Designing a nanobody against a Vibrio enzyme

The target is a putative glutathione-dependent formaldehyde-activating enzyme from Vibrio, possibly one domain of it: MHSPINIKCLCGLVTLQLTHLPERFSVCHCSSCQTWNGGPTMMAPCGENVVVLGKEHVKEYRSSEWARRAFCKECGSHMYSRFVNTGTFNIPAGHFASFAQMTMETQYFIDRKPGYYSFEDESETLTSEEVFALFTQSS

The starting nanobody, numbered sequentially along its chain, is: EVQLVESGGGVVQPGGSLRLSCVASRIKRGIKTMAWYRQTPGNQRDWLATIPSDDLTIYADSVKGRFTVSRDNAKNTVYLQMNSLRPEDTALYYCRDNRRNYWGQGTLVTVSS

The predicted pose of the binder on its target:
Amino acid sequence: MHSPINIKCLCGLVTLQLTHLPERFSVCHCSSCQTWNGGPTMMAPCGENVVVLGKEHVKEYRSSEWARRAFCKECGSHMYSRFVNTGTFNIPAGHFASFAQMTMETQYFIDRKPGYYSFEDESETLTSEEVFALFTQSS
Amino acid sequence: EVQLVESGGGVVQPGGSLRLSCVASRIKRGIKTMAWYRQTPGNQRDWLATIPSDDLTIYADSVKGRFTVSRDNAKNTVYLQMNSLRPEDTALYYCRDNRRNYWGQGTLVTVSS
Repeated sequence: MHSPINIKCLCGLVTLQLTHLPERFSVCHCSSCQTWNGGPTMMAPCGENVVVLGKEHVKEYRSSEWARRAFCKECGSHMYSRFVNTGTFNIPAGHFASFAQMTMETQYFIDRKPGYYSFEDESETLTSEEVFALFTQSS
Repeated sequence: EVQLVESGGGVVQPGGSLRLSCVASRIKRGIKTMAWYRQTPGNQRDWLATIPSDDLTIYADSVKGRFTVSRDNAKNTVYLQMNSLRPEDTALYYCRDNRRNYWGQGTLVTVSS
């Protein structure tokens, strides 16, 4: 397969190009994700090999010491988050709805999930304590 | 349904060691994210350690450096190696399957002279 996969924002000014479709996504229930998305963030890990076209239309917001959230400044479409240290791209799973069949792998911050929704599918879960330990002890 | 059985608990002197086991049965796809907790009477369960994958382990500050979690996927078994035990480690120890939110019945550890 030589053709790239193109993921576009709503207005078309920003394009993300990938060579492989993700097979899994994870869900974050933390308060920052709830505020930024109006709900949990569903993110697919896409590695470092993501080409961003239309960078002049991208705004990055530093949401924590280790992560940035990126969106199209013209239409507001959330395009990716990336870790500062590794450069790994996490792309909102919704961008792949017409391209890939994905499975939910892990729900992060399950103890902070609002009570008004739940996912029926089985997935791994990590509490806040487990997530913080994961990020502080895995380096 | 998944069933989890903890074993290896017992009575040990302060400074001693114990190795707990948690065997999962009635599992179609094997174990994945497994955790250890403990509980003293009248208190909530305290998280101790989680093993999300074969090469990754995470620990509560209270046990880091003394406890080690590991797994044997072929036996659907998770282990908790407990070293340098203290009287405050006396508790009922549970394993948990995070995916399915199942708990074992617990194994009792008593640390006393």

All structures and outcomes here come from computation, not from measurements of binding.

1. What do T33S in CDR1, T50N in CDR2, and N98Y and R99K in CDR3 do to the starting design? The mutant ranks far worse. Originally, binder Thr33 hydrogen-bonds to target Glu124, Thr50 to target Glu130, and Asn98 to target Thr125 and Glu130, while Arg99 forms a salt bridge with target Glu124. Changing all four leaves no reliable pose, so no single edit can be blamed.

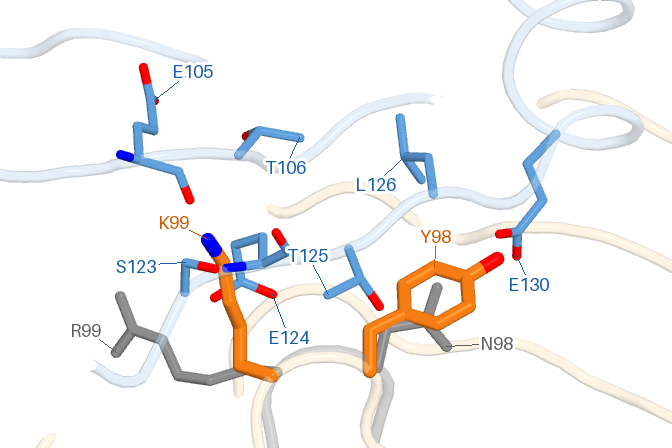
N98Y and R99K laid onto the earlier pose near target Glu124, Thr125 and Glu130, with old side chains gray, new ones orange and target residues blue. Dashes in these pictures mark polar contacts in a single prediction; some don't hold up in repeat predictions, and the text doesn't count them.

2. How does the starting design respond to P52L in CDR2 and R100K in CDR3? It is predicted to bind better, and this mutant becomes the current lead. Binder Pro52 has no consistent contact, whereas leucine just reaches target Leu134. Lys100 rests against target Glu122, which arginine only grazes. These added contacts may outweigh the loss of binder Arg99's salt bridge to target Glu124.

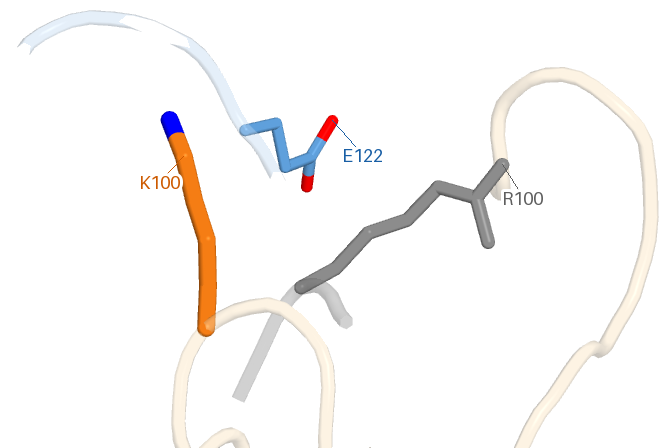
R100K beside target Glu122.

3. What follows from I58L in CDR2 together with K100R? The predicted effect is positive, and both edits enter the current lead. Binder Leu58 covers the same helical target residues as isoleucine, Glu130, Ala133 and Leu134, while Arg100 gives up lysine's contact. The pose shifts, trading several contacts for new ones in CDR1: Arg29 meets target Glu122, Lys32 meets target Ser123, and Thr33 bonds to the backbone of target Thr125. This reseating may explain the gain better than either side chain does.

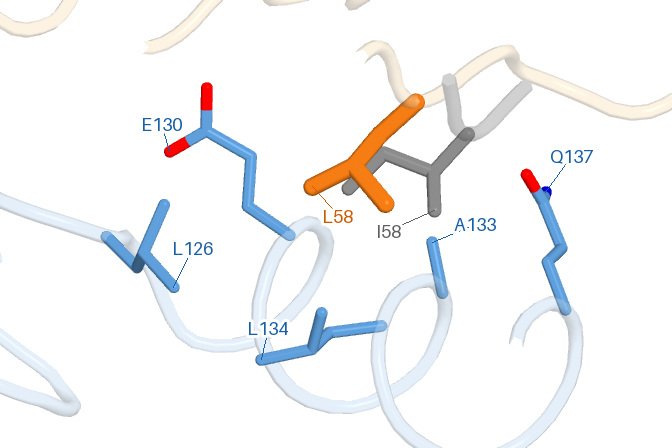
I58L beside target Glu130, Ala133 and Leu134.

4. Where do T50I and N98G take the current lead? The mutant is predicted to bind worse. Binder Ile50 still touches target Glu130 but has no hydroxyl to bond with it. Gly98 bonds to target Thr125 through its backbone, yet also loses the bond to Glu130. The pose shifts and some CDR1 contacts go. New bonds from framework Tyr37 to target Thr127 and Glu130 apparently do not compensate.

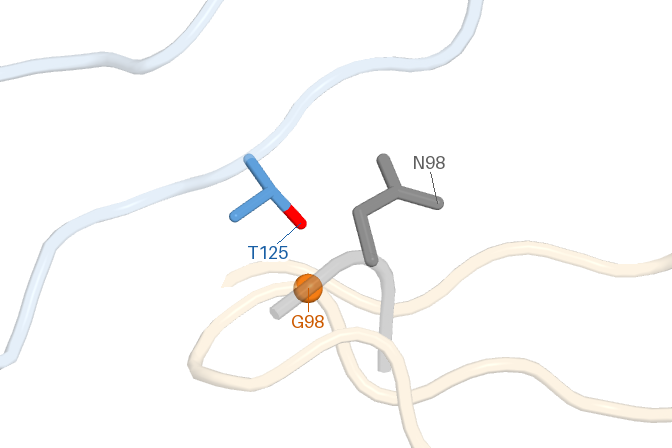
N98G near target Thr125, with the old binder laid onto the new pose.

5. What happens with T33V and N98L? The result ranks far worse, with no dependable pose. In the current lead, binder Thr33 and Asn98 hydrogen-bond to target Glu124, Thr125 and Glu130 between them. Valine and leucine are similar in size to the residues they replace but have no polar side-chain atoms, so the target's polar groups probably lose their partners.

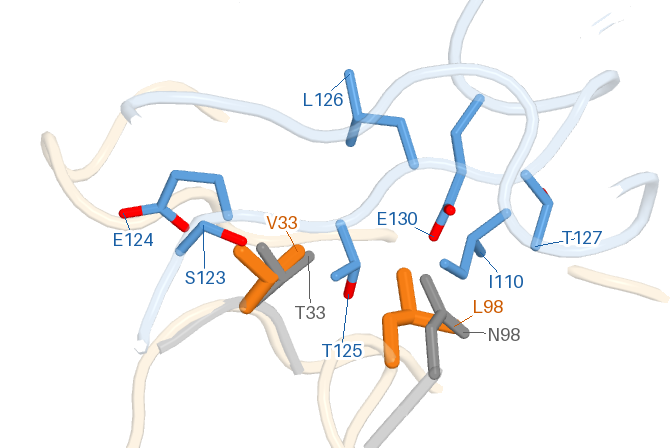
N98L and T33V laid onto the earlier pose near target Glu124, Thr125 and Glu130.

6. How does the pair L52E and R99K fare? Its predicted effect is strongly negative. Binder Leu52 lies against target Glu124 in the current lead, and glutamate brings a like charge close to that residue, probably repelling it. Binder Arg99 bonds to the backbone of target Phe119 and Asp121 and forms a salt bridge with target Glu122. Lysine, with fewer hydrogen-bond donors, keeps only the Asp121 bond of these three. Either edit could be costly.

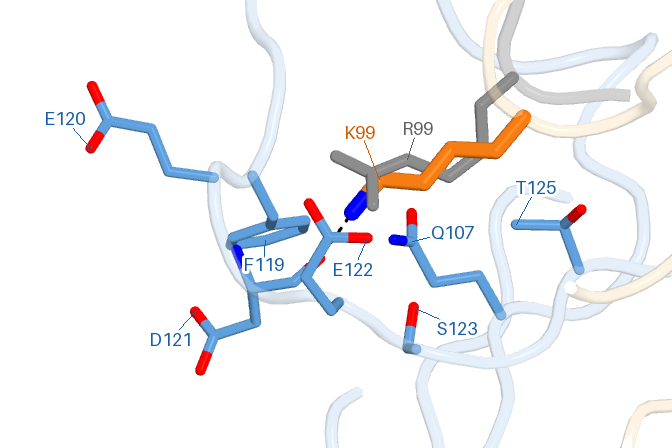
R99K beside target Phe119, Asp121, Glu122 and Thr125.

7. What comes of D54Y and L58I in CDR2 with D97E and N101K in CDR3? This mutant ranks better, and all four edits pass into the current lead. Binder Tyr54 lies against target Glu124, where aspartate makes no lasting contact. Ile58 keeps target Ala133 and Leu134 but leaves Glu130, Glu97 brushes target Thr125, and Lys101 finds no regular partner. Binder Lys32 also gains contact with target Glu124, and Asn98 another bond to target Thr125. Added packing and a more positive charge plausibly suit this acidic surface, though no edit is isolated.

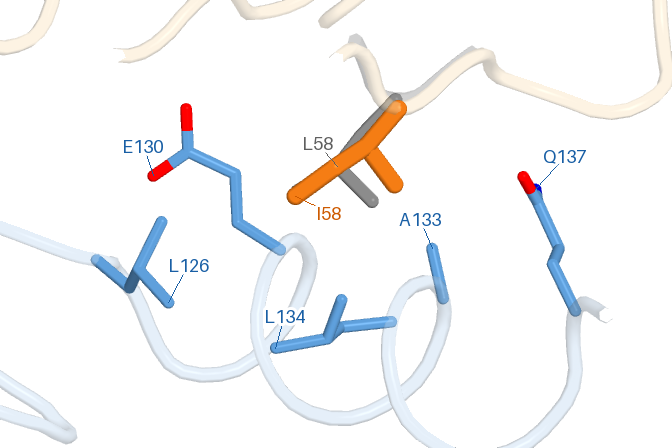
L58I beside target Glu130, Ala133 and Leu134.

8. What is the effect of G30N and T33A, both in CDR1? The predicted effect is negative. Binder Asn30 only skims target Glu122. Ala33 keeps the backbone bond to target Glu124 but loses threonine's side-chain bonds to Glu124 and the Thr125 backbone, which is the likelier cost. Binder Tyr54, Leu56 and Asn98 each lose a packing contact too.

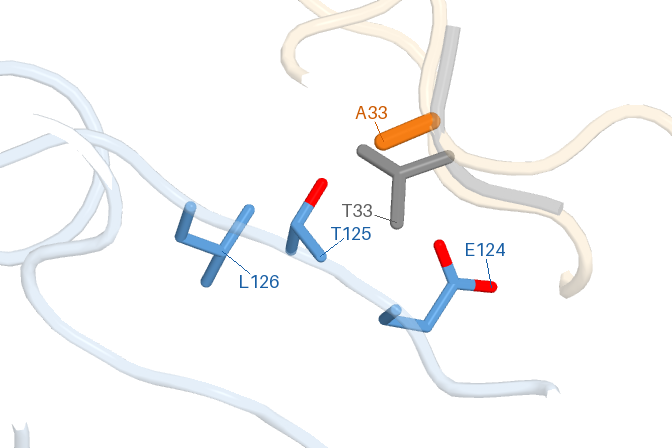
T33A beside target Glu124, Thr125 and Leu126.

9. And if the same positions take G30A and T33D? The mutant is predicted to bind far worse and has no trustworthy pose. Binder Gly30 has no regular contact to lose, though alanine could restrict the loop. Asp33 would put a negative charge where threonine bonds to target Glu124, making repulsion a reasonable inference.

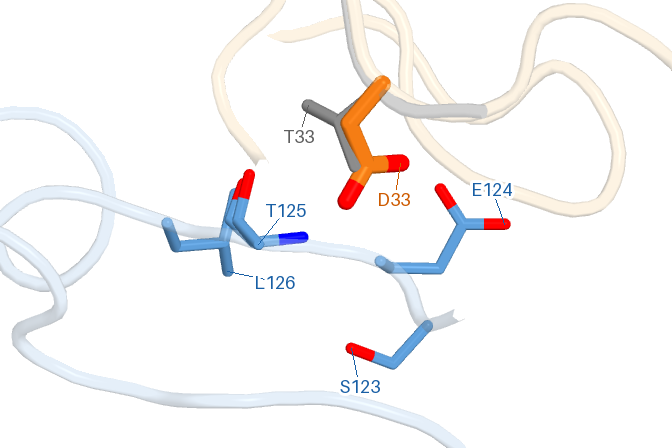
T33D laid onto the earlier pose near target Glu124 and Thr125.

10. How do G30D and T50S compare with the current lead? Together they rank worse. Binder Ser50 preserves both the hydrogen bond and the packing with target Glu130, and Asp30, like glycine, makes no consistent contact. Binder Asn98 loses one bond to target Thr125, but the contacts otherwise explain little. Extra negative charge or the missing threonine methyl group might contribute.

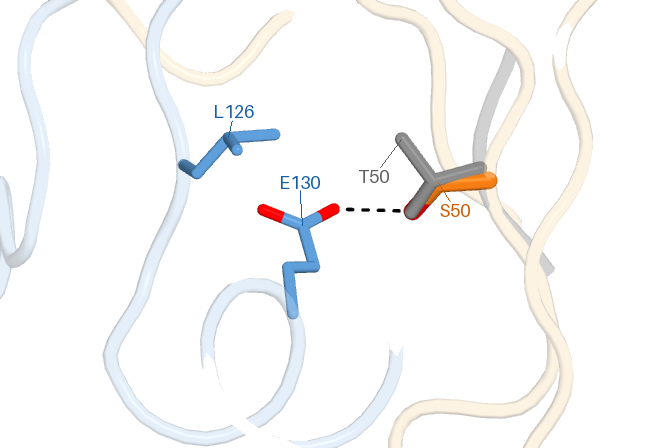
T50S beside target Leu126 and Glu130.

11. What about S53Y and L56I in CDR2? The ranking is essentially unchanged, and the current lead stays. Binder Tyr53 keeps the backbone bond to target Glu124 and exchanges serine's side-chain bond for packing. Ile56 has less contact with target Leu134 than leucine does. Elsewhere, binder Leu52 reaches target Leu126 while Tyr54 leaves target Glu124, among other exchanges that seem to cancel out.

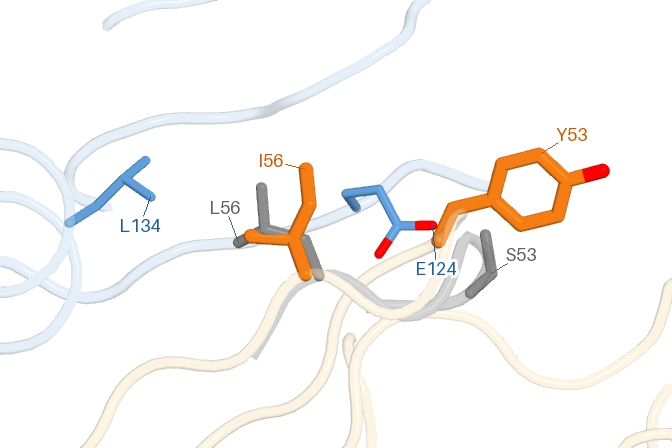
S53Y and L56I beside target Glu124 and Leu134.

12. What does combining R29Y, L56Y, I58N and N98P do? The predicted effect is heavily negative, and no credible pose emerges. In the current lead, binder Arg29 touches target Glu122, while Leu56 and Ile58 cover target Leu134, a hydrophobic spot that asparagine should suit poorly. Proline cannot reproduce binder Asn98's bonds to target Thr125 and Glu130, and it constrains CDR3. Any of these could matter.

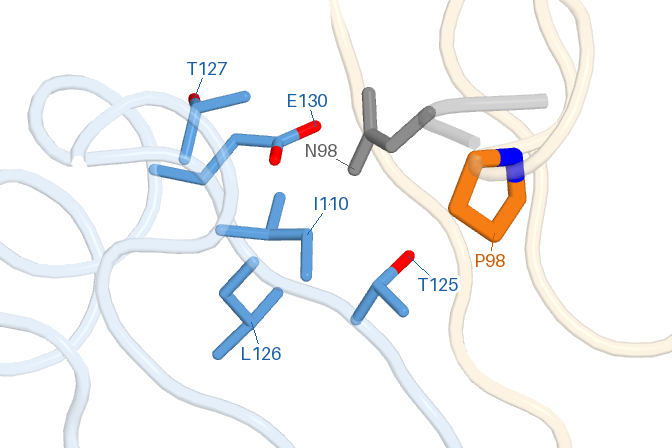
N98P laid onto the earlier pose near target Ile110, Thr125 and Glu130.

13. How does the mutant with T33E and L56M rank? It ranks far worse. The nanobody adopts a different pose, with Glu33 against target Leu134 and Met56 against target Trp66, Phe83 and Phe135. Threonine's bonds to target Glu124 and Thr125 are gone. As with aspartate, an acid at binder position 33 is probably incompatible with the original seat beside target Glu124.

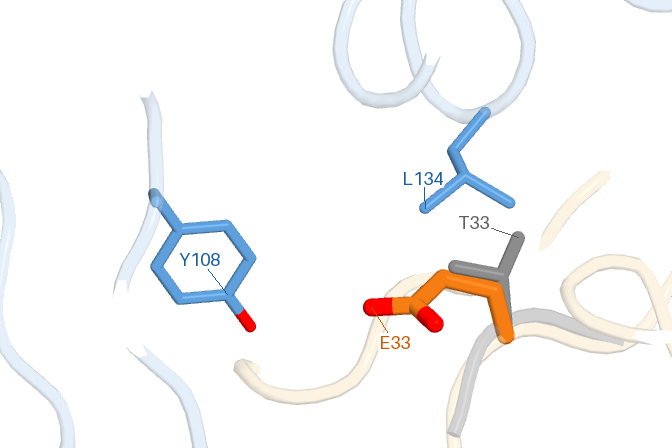
T33E with target Tyr108 and Leu134, the old binder laid onto the new pose.

14. What changes with R29G and I58L? Predicted binding is about the same, so neither edit is kept. Binder Gly29 loses arginine's contact with target Glu122, and Lys32 loses target Glu124. Leu58 adds target Glu130 to its contacts with Ala133 and Leu134. Arg29 therefore looks dispensable here, and position 58 appears to accept either branched hydrophobic residue.

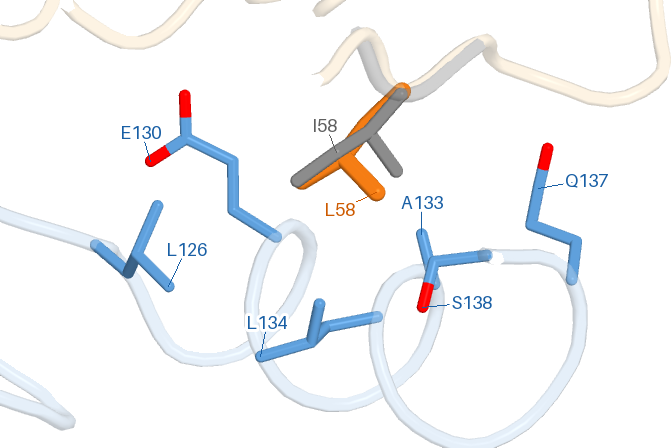
I58L beside target Glu130, Ala133 and Leu134.

15. What do Y54N and E97D bring? The nanobody is predicted to bind worse. Both shorter side chains lose touch with the target: binder Asn54 with Glu124, and Asp97 with Thr125. Binder Arg99 also loses its bond to the backbone of target Phe119, and Asn98 its packing against target Ile110. This suggests that position 54, position 97 or both contribute to the gain in mutant 7.

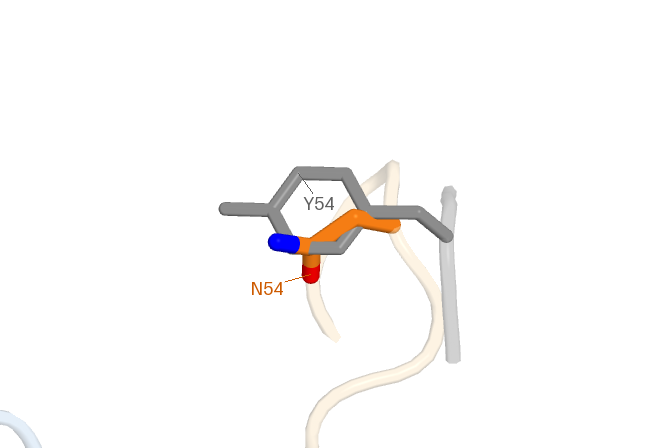
Y54N with the old binder laid onto the new pose and no target residue close enough to draw.

16. How do T50Y and R99Y turn out? They rank far worse, and the model finds no convincing pose. A bulky ring may not fit where binder Thr50 bonds to target Glu130. Tyrosine also lacks the multiple donors with which binder Arg99 holds the backbone of target Phe119 and Asp121.

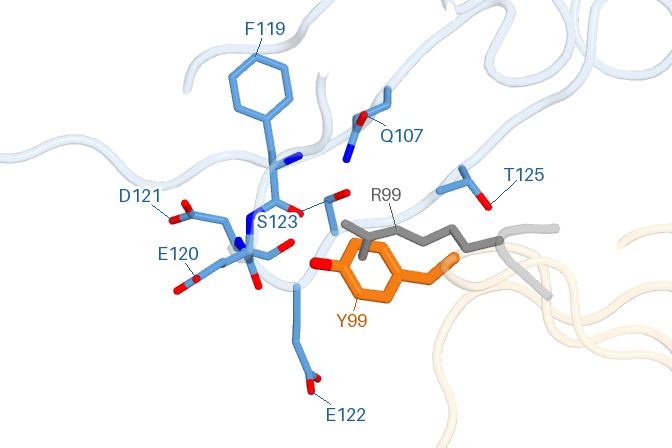
R99Y laid onto the earlier pose near target Phe119, Asp121 and Thr125.

17. What results from T33V with Y54E? The predicted effect is sharply negative. Binder Val33 touches target Glu124 but makes none of threonine's hydrogen bonds, and Glu54 loses tyrosine's contact. The pose shifts, taking binder Lys32 and Leu52 off target Glu124 and bringing binder Glu97 close to it. Lost bonds and charge repulsion probably both contribute.

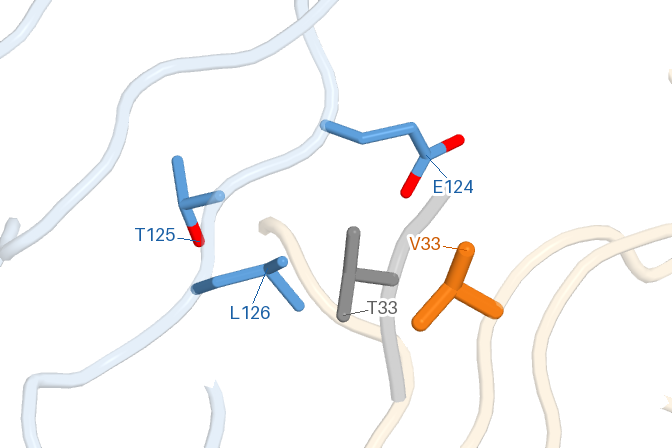
T33V beside target Glu124, Thr125 and Leu126.

The best design is mutant 7, which is predicted to bind far better than the start and has a confidently modelled interface. Its net edits are P52L, D54Y, D97E and N101K, giving: EVQLVESGGGVVQPGGSLRLSCVASRIKRGIKTMAWYRQTPGNQRDWLATILSYDLTIYADSVKGRFTVSRDNAKNTVYLQMNSLRPEDTALYYCRENRRKYWGQGTLVTVSS

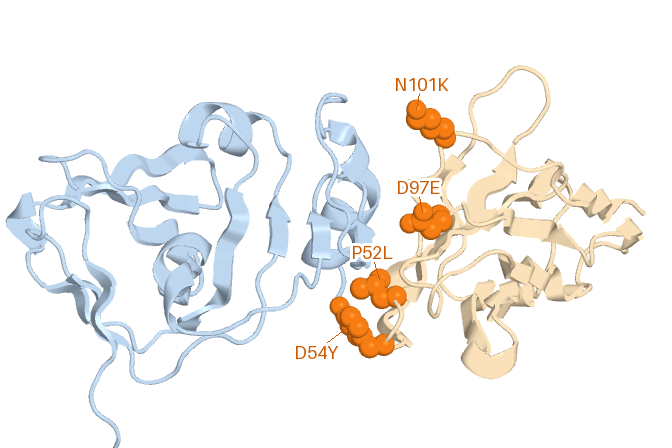
The final complex, with the target pale blue, the binder pale orange and side chains that differ from the start as orange spheres.

For this target, the predictions favor a polar core: binder Thr33 bonding to target Glu124 and Thr125, Thr50 to target Glu130, Asn98 to target Thr125 and Glu130, and Arg99 to the backbone of target Phe119 and Asp121. Every mutant that alters this core ranks worse, even with conservative replacements, although each carries more than one edit. Framework Trp47, never varied, also bonds to target Glu130.

Around the core, the predictions favor Leu52 and Tyr54 packed against target Glu124, and leucine or isoleucine at binder positions 56 and 58 over the target helix bearing Ala133 and Leu134. Binder positions 29 and 53 appear more tolerant. The changes to avoid are acids at binder positions 33, 52 and 54 near target Glu124, and bulky or nonpolar replacements for the core's hydrogen-bonding side chains.